User: The target is a peptidase M14 domain-containing protein from Rhabditida. Where does this 80-residue minibinder sit on it?

Target: MFVQALREQGINEVKVIKKDIGNEIRRERKEMQRSKTRSRRALHNAMNFDDKNYHSYQDMVDFMVKLAEQKPDLVQLLNITNSFEGRRIYGVRIRKQAPIKPSILVDAGVHAREWIAPAVALHMIKKLVTSYGHDPKITRMINKFDWYIIPQVNPDGYEYSRTKDRLWRKTRSLNSTVNKWCTGTDANRNWGYRWGEVGANRSPCSNIYAGSRPYSEPEVAGLKDFITWNIPNLQIYVSLHSYGQLFLSPWGYTMQKPSNYWDQRNAARAAVIAMKNATGVNYNFGSISEIMYPASGTSIDYMQHRGVPYIYGVELRPLDSINGYAFSLPPRYIEPTGDEMLAGLLAIAEYAVVQKRL

Starting binder: MEEDDDEGVSYELYEAKKDGLVFILVVYSNGKLVILKAYYLDSESSSSLSDDDEVKLFKKQQKEIFKANKKFREALKKKK

Folding the sequences together gives this model.
Amino acid sequence: MFVQALREQGINEVKVIKKDIGNEIRRERKEMQRSKTRSRRALHNAMNFDDKNYHSYQDMVDFMVKLAEQKPDLVQLLNITNSFEGRRIYGVRIRKQAPIKPSILVDAGVHAREWIAPAVALHMIKKLVTSYGHDPKITRMINKFDWYIIPQVNPDGYEYSRTKDRLWRKTRSLNSTVNKWCTGTDANRNWGYRWGEVGANRSPCSNIYAGSRPYSEPEVAGLKDFITWNIPNLQIYVSLHSYGQLFLSPWGYTMQKPSNYWDQRNAARAAVIAMKNATGVNYNFGSISEIMYPASGTSIDYMQHRGVPYIYGVELRPLDSINGYAFSLPPRYIEPTGDEMLAGLLAIAEYAVVQKRL
Amino acid sequence: MEEDDDEGVSYELYEAKKDGLVFILVVYSNGKLVILKAYYLDSESSSSLSDDDEVKLFKKQQKEIFKANKKFREALKKKK
């Protein structure tokens, strides 16, 4: 029926990849109920947090709060901003007290349906904290950098994807003076640098809607302001997404290469090599416009414009849609995806120490 | 305006190609359509002149897909 309707519109090359992904979604929800039970036990001790399963936003917050309480000399809780629906957006700073240090920022969960991204960020937090003082490379990199990790920058969209529409992407903002039917803005089209120029949409119903104005989203405006006033000497910015197994650098808004393109590419190569050594999985790398298609209003281009030297949007596992997983990556992939991403990020940090004489 | 719950709904995943443009689509059994991804098979054939042309082609084919989905939703209602 739908294939025939497509052919009637002149779209003749149609392949059914998978006939029922609803079973995967139902399985995810069932596993999240089991994971919620395990996470409540973890509230007693943050080290028991089950970072190998998907969690509600509240469970992510409870983990970060408890971790900062238990490890106050290493982990500080960050209050970033409030979401449109009033959820407080938290992150952590992982730092050993020392003279002024360069910073690493990792954010995740910008697009609601990309569940592997916040899961990897939580795994990374736990791995960094448990390995400090035990793993020499992790210990050195925490001593060298302050690590800011914000696992879920779009909690409203994420909770909506958990409960109502698994494939939701945007925020959940609604401006009734603009429209009464369509909710949400693409938080990665809402940044002010080159806002609205390409690869974004002005229609509120679009999945790539850029918002009513630059920084219309409290999640985006608040994150930008937090970074500006609270994260000194930012050297490495990574935004975690899914899917495609890609390390993507600026620019998104143009096909031109930034002046530091080759330096960013060399750091990305070091990351991809380290990821392959860790789990055997191949990531590709290049600029957003080179690998994908032009898009403006992204955090990636904002950070390049601001002068951050190493900037990546990372598309995590899976590589493609062939197995039908797409955004519904089974929980068994969280740990290996998190392990490779941390290996890649540590390689970028090592590269930056040498290249920038940090 | 109410957002539909996806409880008890089945989904099908499609790949649709035309003129070098590929859409990855999810169609729900209740007729809801989600475009997961869109890309060109050969981005090197899209020159700097074609940036605006790429957007126009994308919008054109997106409209064709939404028209097909509208017919599909109408057919689903007739079966009820």

Model: The binder's first strand pairs with the target's strand from Glu13 to Lys18. Its helix meets the target's N-terminal helix, while its other strands and opening loop reach surrounding target loops. All structures and binding effects here, however plausible, are computed rather than measured.

User: In the first step, does the binder lose or gain affinity with Leu36Asn?

Model: It loses predicted affinity, so the start remains the current lead. Leu36, on the third strand, rests against target Leu167 and Phe327, and its backbone hydrogen-bonds to target Arg113. The variant cannot be placed reliably; polar asparagine probably suits that greasy patch poorly.

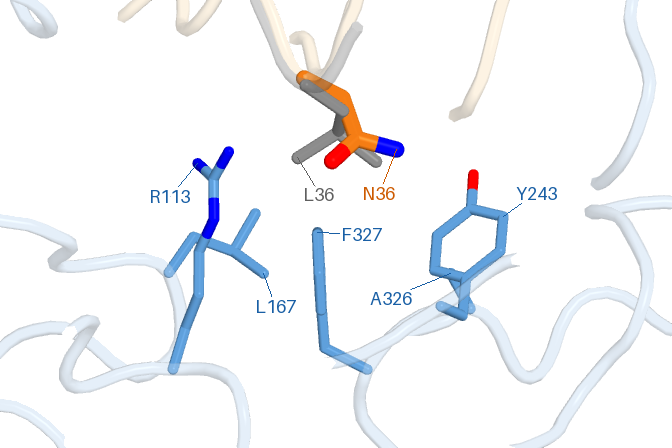
Leu36Asn overlaid on the earlier pose, with the old side chain gray, the new one orange, and target residues including Leu167 and Phe327 blue. Only one of the repeated predictions is pictured each time, with dashes for its possible hydrogen bonds; the discussion ignores those that don't recur across predictions.

User: Does binding survive Tyr11Leu + Glu12Thr intact?

Model: Yes, and it is predicted to improve, making this the current lead. On the first strand, Leu11 keeps tyrosine's contact with target Ile21 but gives up Gly22 and Ile25. Thr12 still touches target Lys19 and adds a hydrogen bond to its backbone. That may secure the strand pairing, though neither swap can be credited alone.

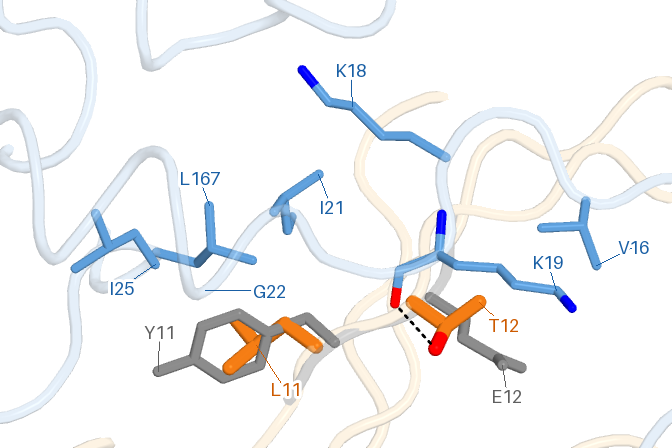
Tyr11Leu + Glu12Thr beside target Lys19, Ile21 and Ile25.

User: Say whether Ala38Gly hurts or helps.

Model: It helps predicted binding and joins the current lead. Ala38, on the third strand, has no stable target contact, and glycine only grazes target Tyr293. Elsewhere, binder Ser10 gains contact with target Asp20, and binder Val55 with target Pro294. Removing the methyl group may let the binder settle better.

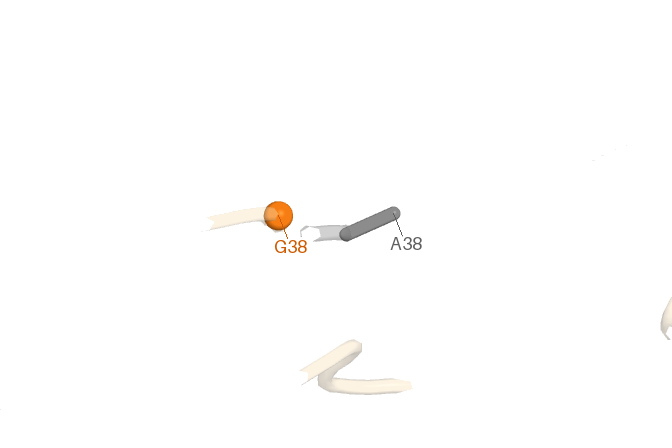
Ala38Gly, with no target residue near enough to draw.

User: Is affinity lost or gained with Leu11Arg + Lys18Gln?

Model: Predicted affinity is lost, and the pose shifts. Arg11 reaches target Ile25 but brings positive charge near target Arg26. Along the same strand, Gln18 keeps target Ile11 but loses Gly10. Either the repulsion or the lost contact could contribute.

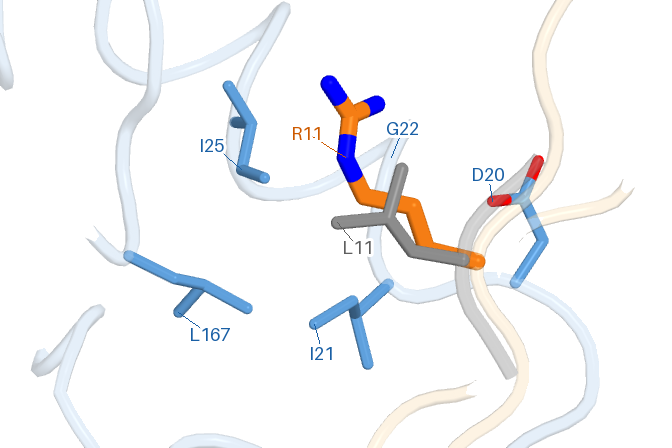
Leu11Arg beside target Asp20, Ile21 and Ile25.

User: Does binding withstand Glu3Thr + Ala16Gln + Val27Ile?

Model: No, it is predicted to weaken sharply, with no dependable pose. Binder Glu3 and Ala16 only brush the target, while second-strand Val27 sits against target Phe2. Larger side chains at 16 or 27 might crowd the target's N-terminal helix, but the cause is unresolved.

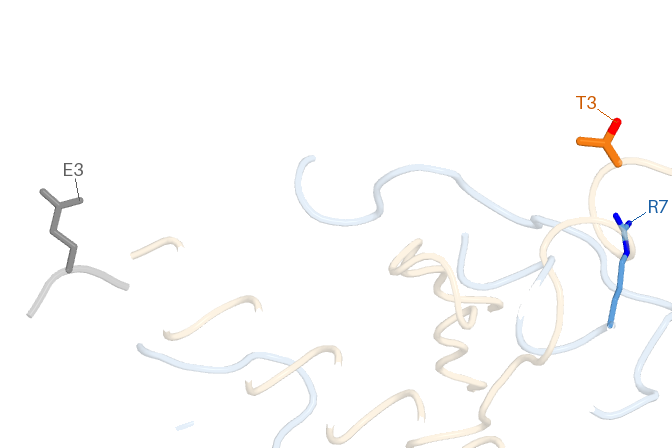
Glu3Thr overlaid on the earlier pose, near target Arg7.

User: Does Lys18Asn + Leu36Arg + Phe58Leu hurt or help?

Model: It hurts predicted binding badly, leaving the binder's placement uncertain. In the current lead, Lys18 touches target Gly10 and Ile11, Leu36 meets target Phe327, and helical Phe58 meets target Tyr293. As with asparagine earlier, a polar replacement for Leu36 is suspect, although the other swaps may matter.

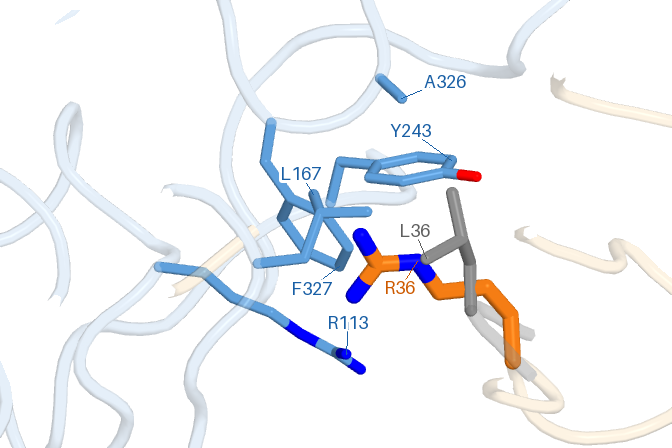
Leu36Arg overlaid on the earlier pose, near target Arg113, Leu167 and Phe327.

User: Does Leu11Trp + Lys18Ser + Ala68Ile lose or gain affinity?

Model: It loses a great deal of predicted affinity. Trp11 spreads onto target Ile25, Arg166 and Leu167, but the pose shifts and Ser18 loses target Gly10. Helical Ala68 fits against target Ala5 and Leu6, whereas Ile68 holds no lasting contact, suggesting it is too bulky there.

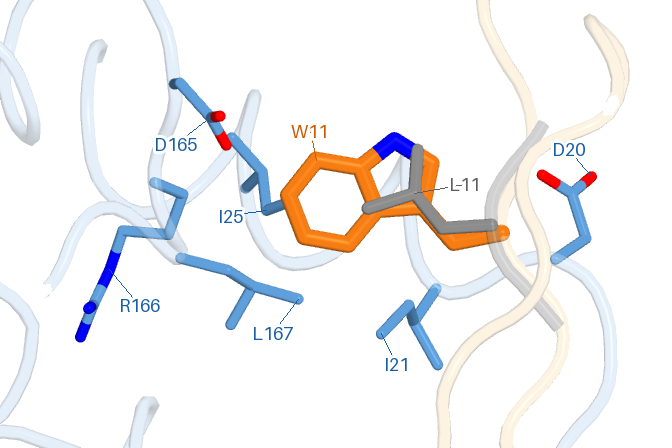
Leu11Trp beside target Ile21, Ile25, Arg166 and Leu167.

User: Does binding hold up under Asp4Val + Ser10Lys + Val55Met?

Model: Yes, predicted binding improves, and all three enter the current lead. In the opening loop, Val4 skims target Tyr160, Lys164 and Asp165, where aspartate has no steady contact, and neighbouring Asp5 gains a salt bridge to target Lys164. Lys10 keeps target Asp20 and adds Lys19, while helical Met55 stays on target Pro294. Less negative charge near the target's aspartates may help, but no swap is isolated.

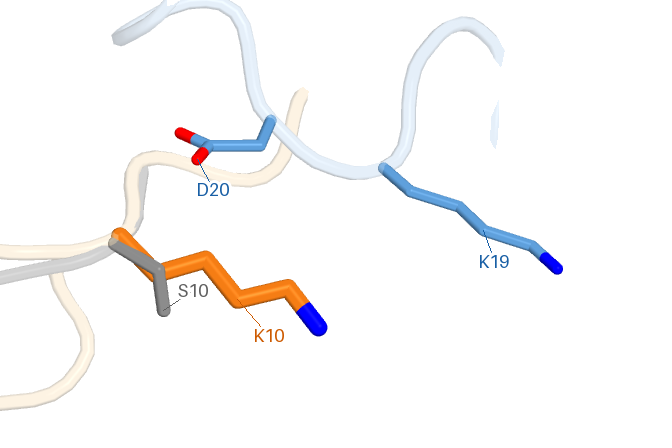
Ser10Lys beside target Lys19 and Asp20.

User: Say whether Glu15Gln + Ile35Leu + Phe72His hurts or helps.

Model: It hurts modelled binding. Gln15 preserves the backbone pairing with target Lys15, and position 35 still only grazes target Arg113. Helical Phe72 covers target Met1 and Phe2, whereas smaller, more polar histidine keeps only Phe2, a plausible source of the loss.

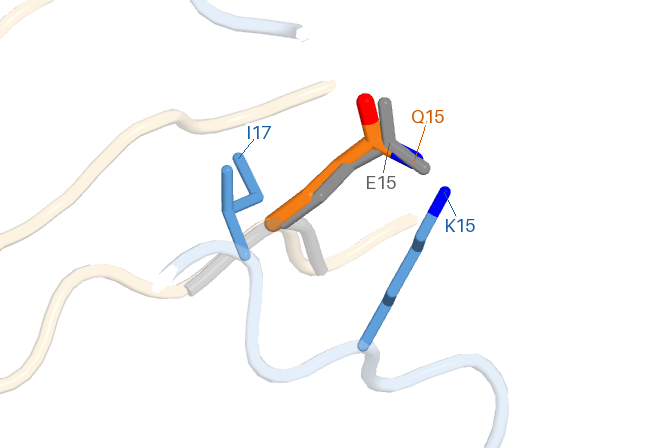
Glu15Gln beside target Lys15 and Ile17.

User: Does affinity fall or rise with Val4Met + Leu13Phe + Glu64Tyr?

Model: It is predicted to fall steeply. First-strand Phe13 keeps its backbone bonds but trades packing against target Ile17 and Gly324 for Ala326. Met4 gains a backbone bond to target Tyr160, and helical Tyr64 leans on target Gln9. Meanwhile, binder Asp5's salt bridge and Thr12's hydrogen bond disappear. The added bulk may disturb the fit, though these mixed changes don't clearly explain so large a drop.

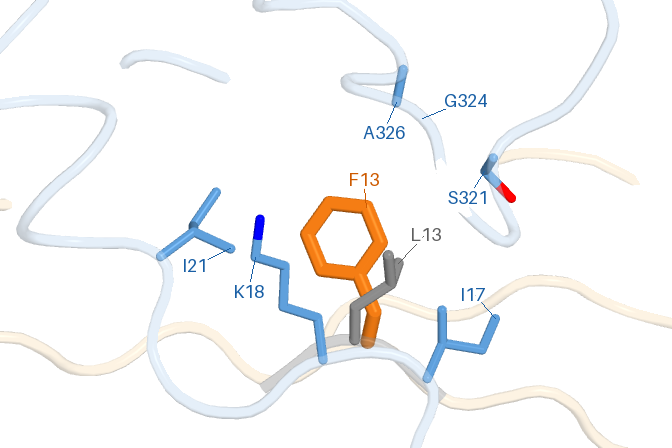
Leu13Phe beside target Ile17, Ile21, Gly324 and Ala326.

User: Does binding survive Glu15Pro + Lys32Gly + Ala68Ser intact?

Model: No, computed binding weakens greatly, and no convincing pose emerges. Proline lacks an amide hydrogen, so it probably disrupts pairing with target Lys15. Glycine cannot make third-strand Lys32's salt bridge to target Asp165, and Ser68 would bring a hydroxyl against nonpolar target Ala5 and Leu6. Any could contribute.

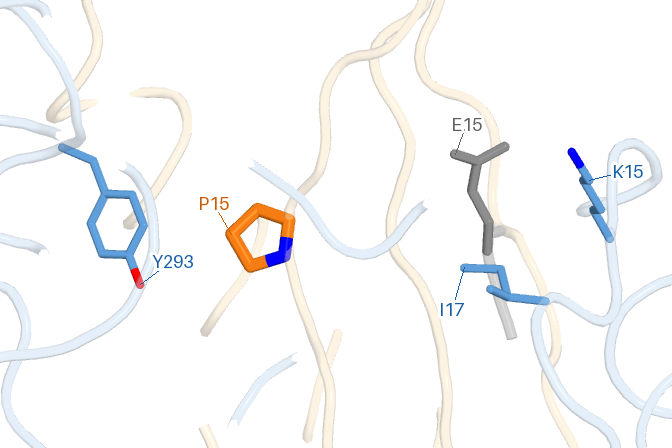
Glu15Pro overlaid on the earlier pose, near target Lys15 and Ile17.

User: Is Tyr14Asp + Val26Arg + Phe72Met harmful or helpful?

Model: Very harmful to predicted binding, with no trustworthy placement. First-strand Tyr14 lies against target Phe2, Val3 and Val16, and second-strand Val26 against target Ile21 and Leu167. Burying charges in those hydrophobic patches is probably costly. Met72 also removes the ring covering target Met1 and Phe2.

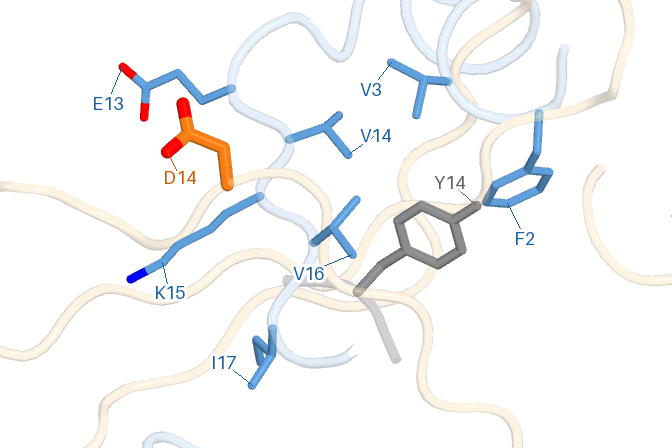
Tyr14Asp overlaid on the earlier pose, near target Phe2, Val3 and Val16.

User: Does Val4Ala + Lys37Arg + Phe72Ile lose or gain affinity against the current lead?

Model: It loses predicted affinity. Third-strand Arg37 still touches target Tyr243, but its hydrogen bond moves from that residue's backbone to target Leu319's. Ala4 brushes only target Asp165, and binder Asp5's salt bridge is lost. Ile72 keeps target Met1 and Phe2 and adds Ala5, so the contacts single out no culprit.

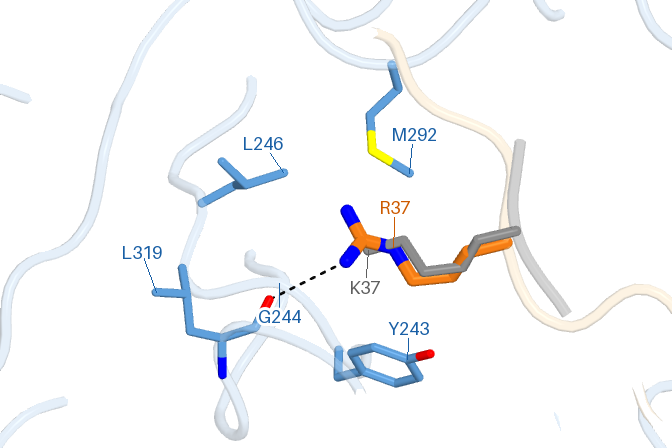
Lys37Arg beside target Tyr243 and Leu319.

User: Does binding withstand Ser46Ala + Ala75Glu?

Model: Yes, it is predicted to stay about the same, so the current lead stands. Loop position 46 has no stable target contact with either side chain, and helical position 75 touches target Met1 with both.

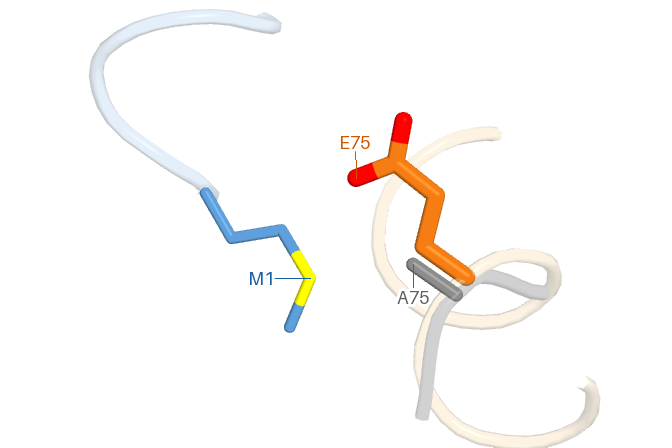
Ala75Glu beside target Met1.

User: Say whether Asp51Phe + Ala75Glu hurts or helps.

Model: Neither: expected binding is about level, and the swaps are not kept. Helical Phe51 retains target Met255 and adds Pro294, while Glu75 again touches target Met1. The extra contact brings no evident benefit.

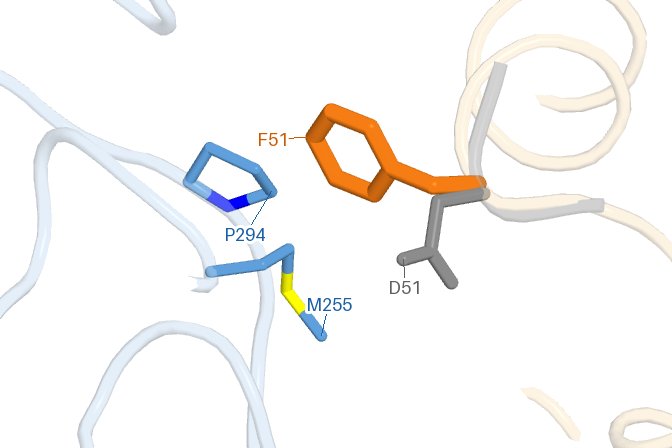
Asp51Phe beside target Met255 and Pro294.

User: Which design is best overall?

Model: The one carrying Asp4Val + Ser10Lys + Tyr11Leu + Glu12Thr + Ala38Gly + Val55Met. It is predicted to bind far better than the start, with a confidently modelled interface.

Final binder: MEEVDDEGVKLTLYEAKKDGLVFILVVYSNGKLVILKGYYLDSESSSSLSDDDEMKLFKKQQKEIFKANKKFREALKKKK

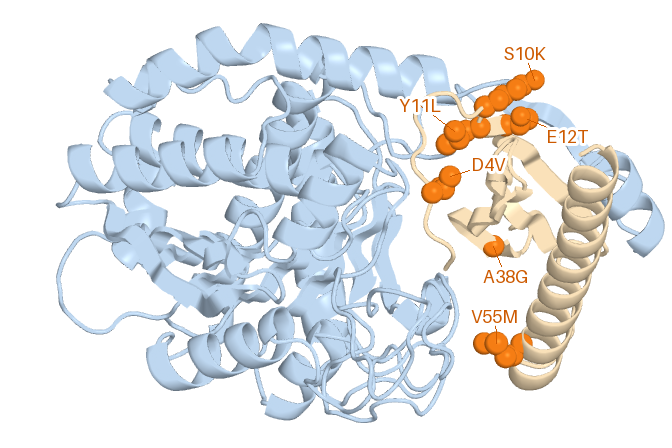
The final complex, with the target pale blue, the binder pale orange and side chains that differ from the start as orange spheres.

User: What does this target want from a binder?

Model: The predictions favor a strand, binder positions 11 to 17, that pairs backbone to backbone with the target. Hydrophobic side chains surround it: Leu11, Leu13 and Val26 against target Ile21; Tyr14, Val27 and Phe72 against target Phe2; Leu36 against target Phe327; and small Ala68 against target Ala5 and Leu6. They also favor complementary charges, with binder Asp5, Asp6 and Lys32 meeting target Lys164, Arg29 and Asp165 respectively, plus hydrogen bonds from binder Thr12 and Lys37.

Only the preferences for leucine over asparagine at 36 and glycine over alanine at 38 rest on single swaps. More tentatively, the predictions argue against proline in the pairing strand, charges in the hydrophobic patches, positive charge near target Arg26, and extra bulk at binder positions 11, 13 and 68.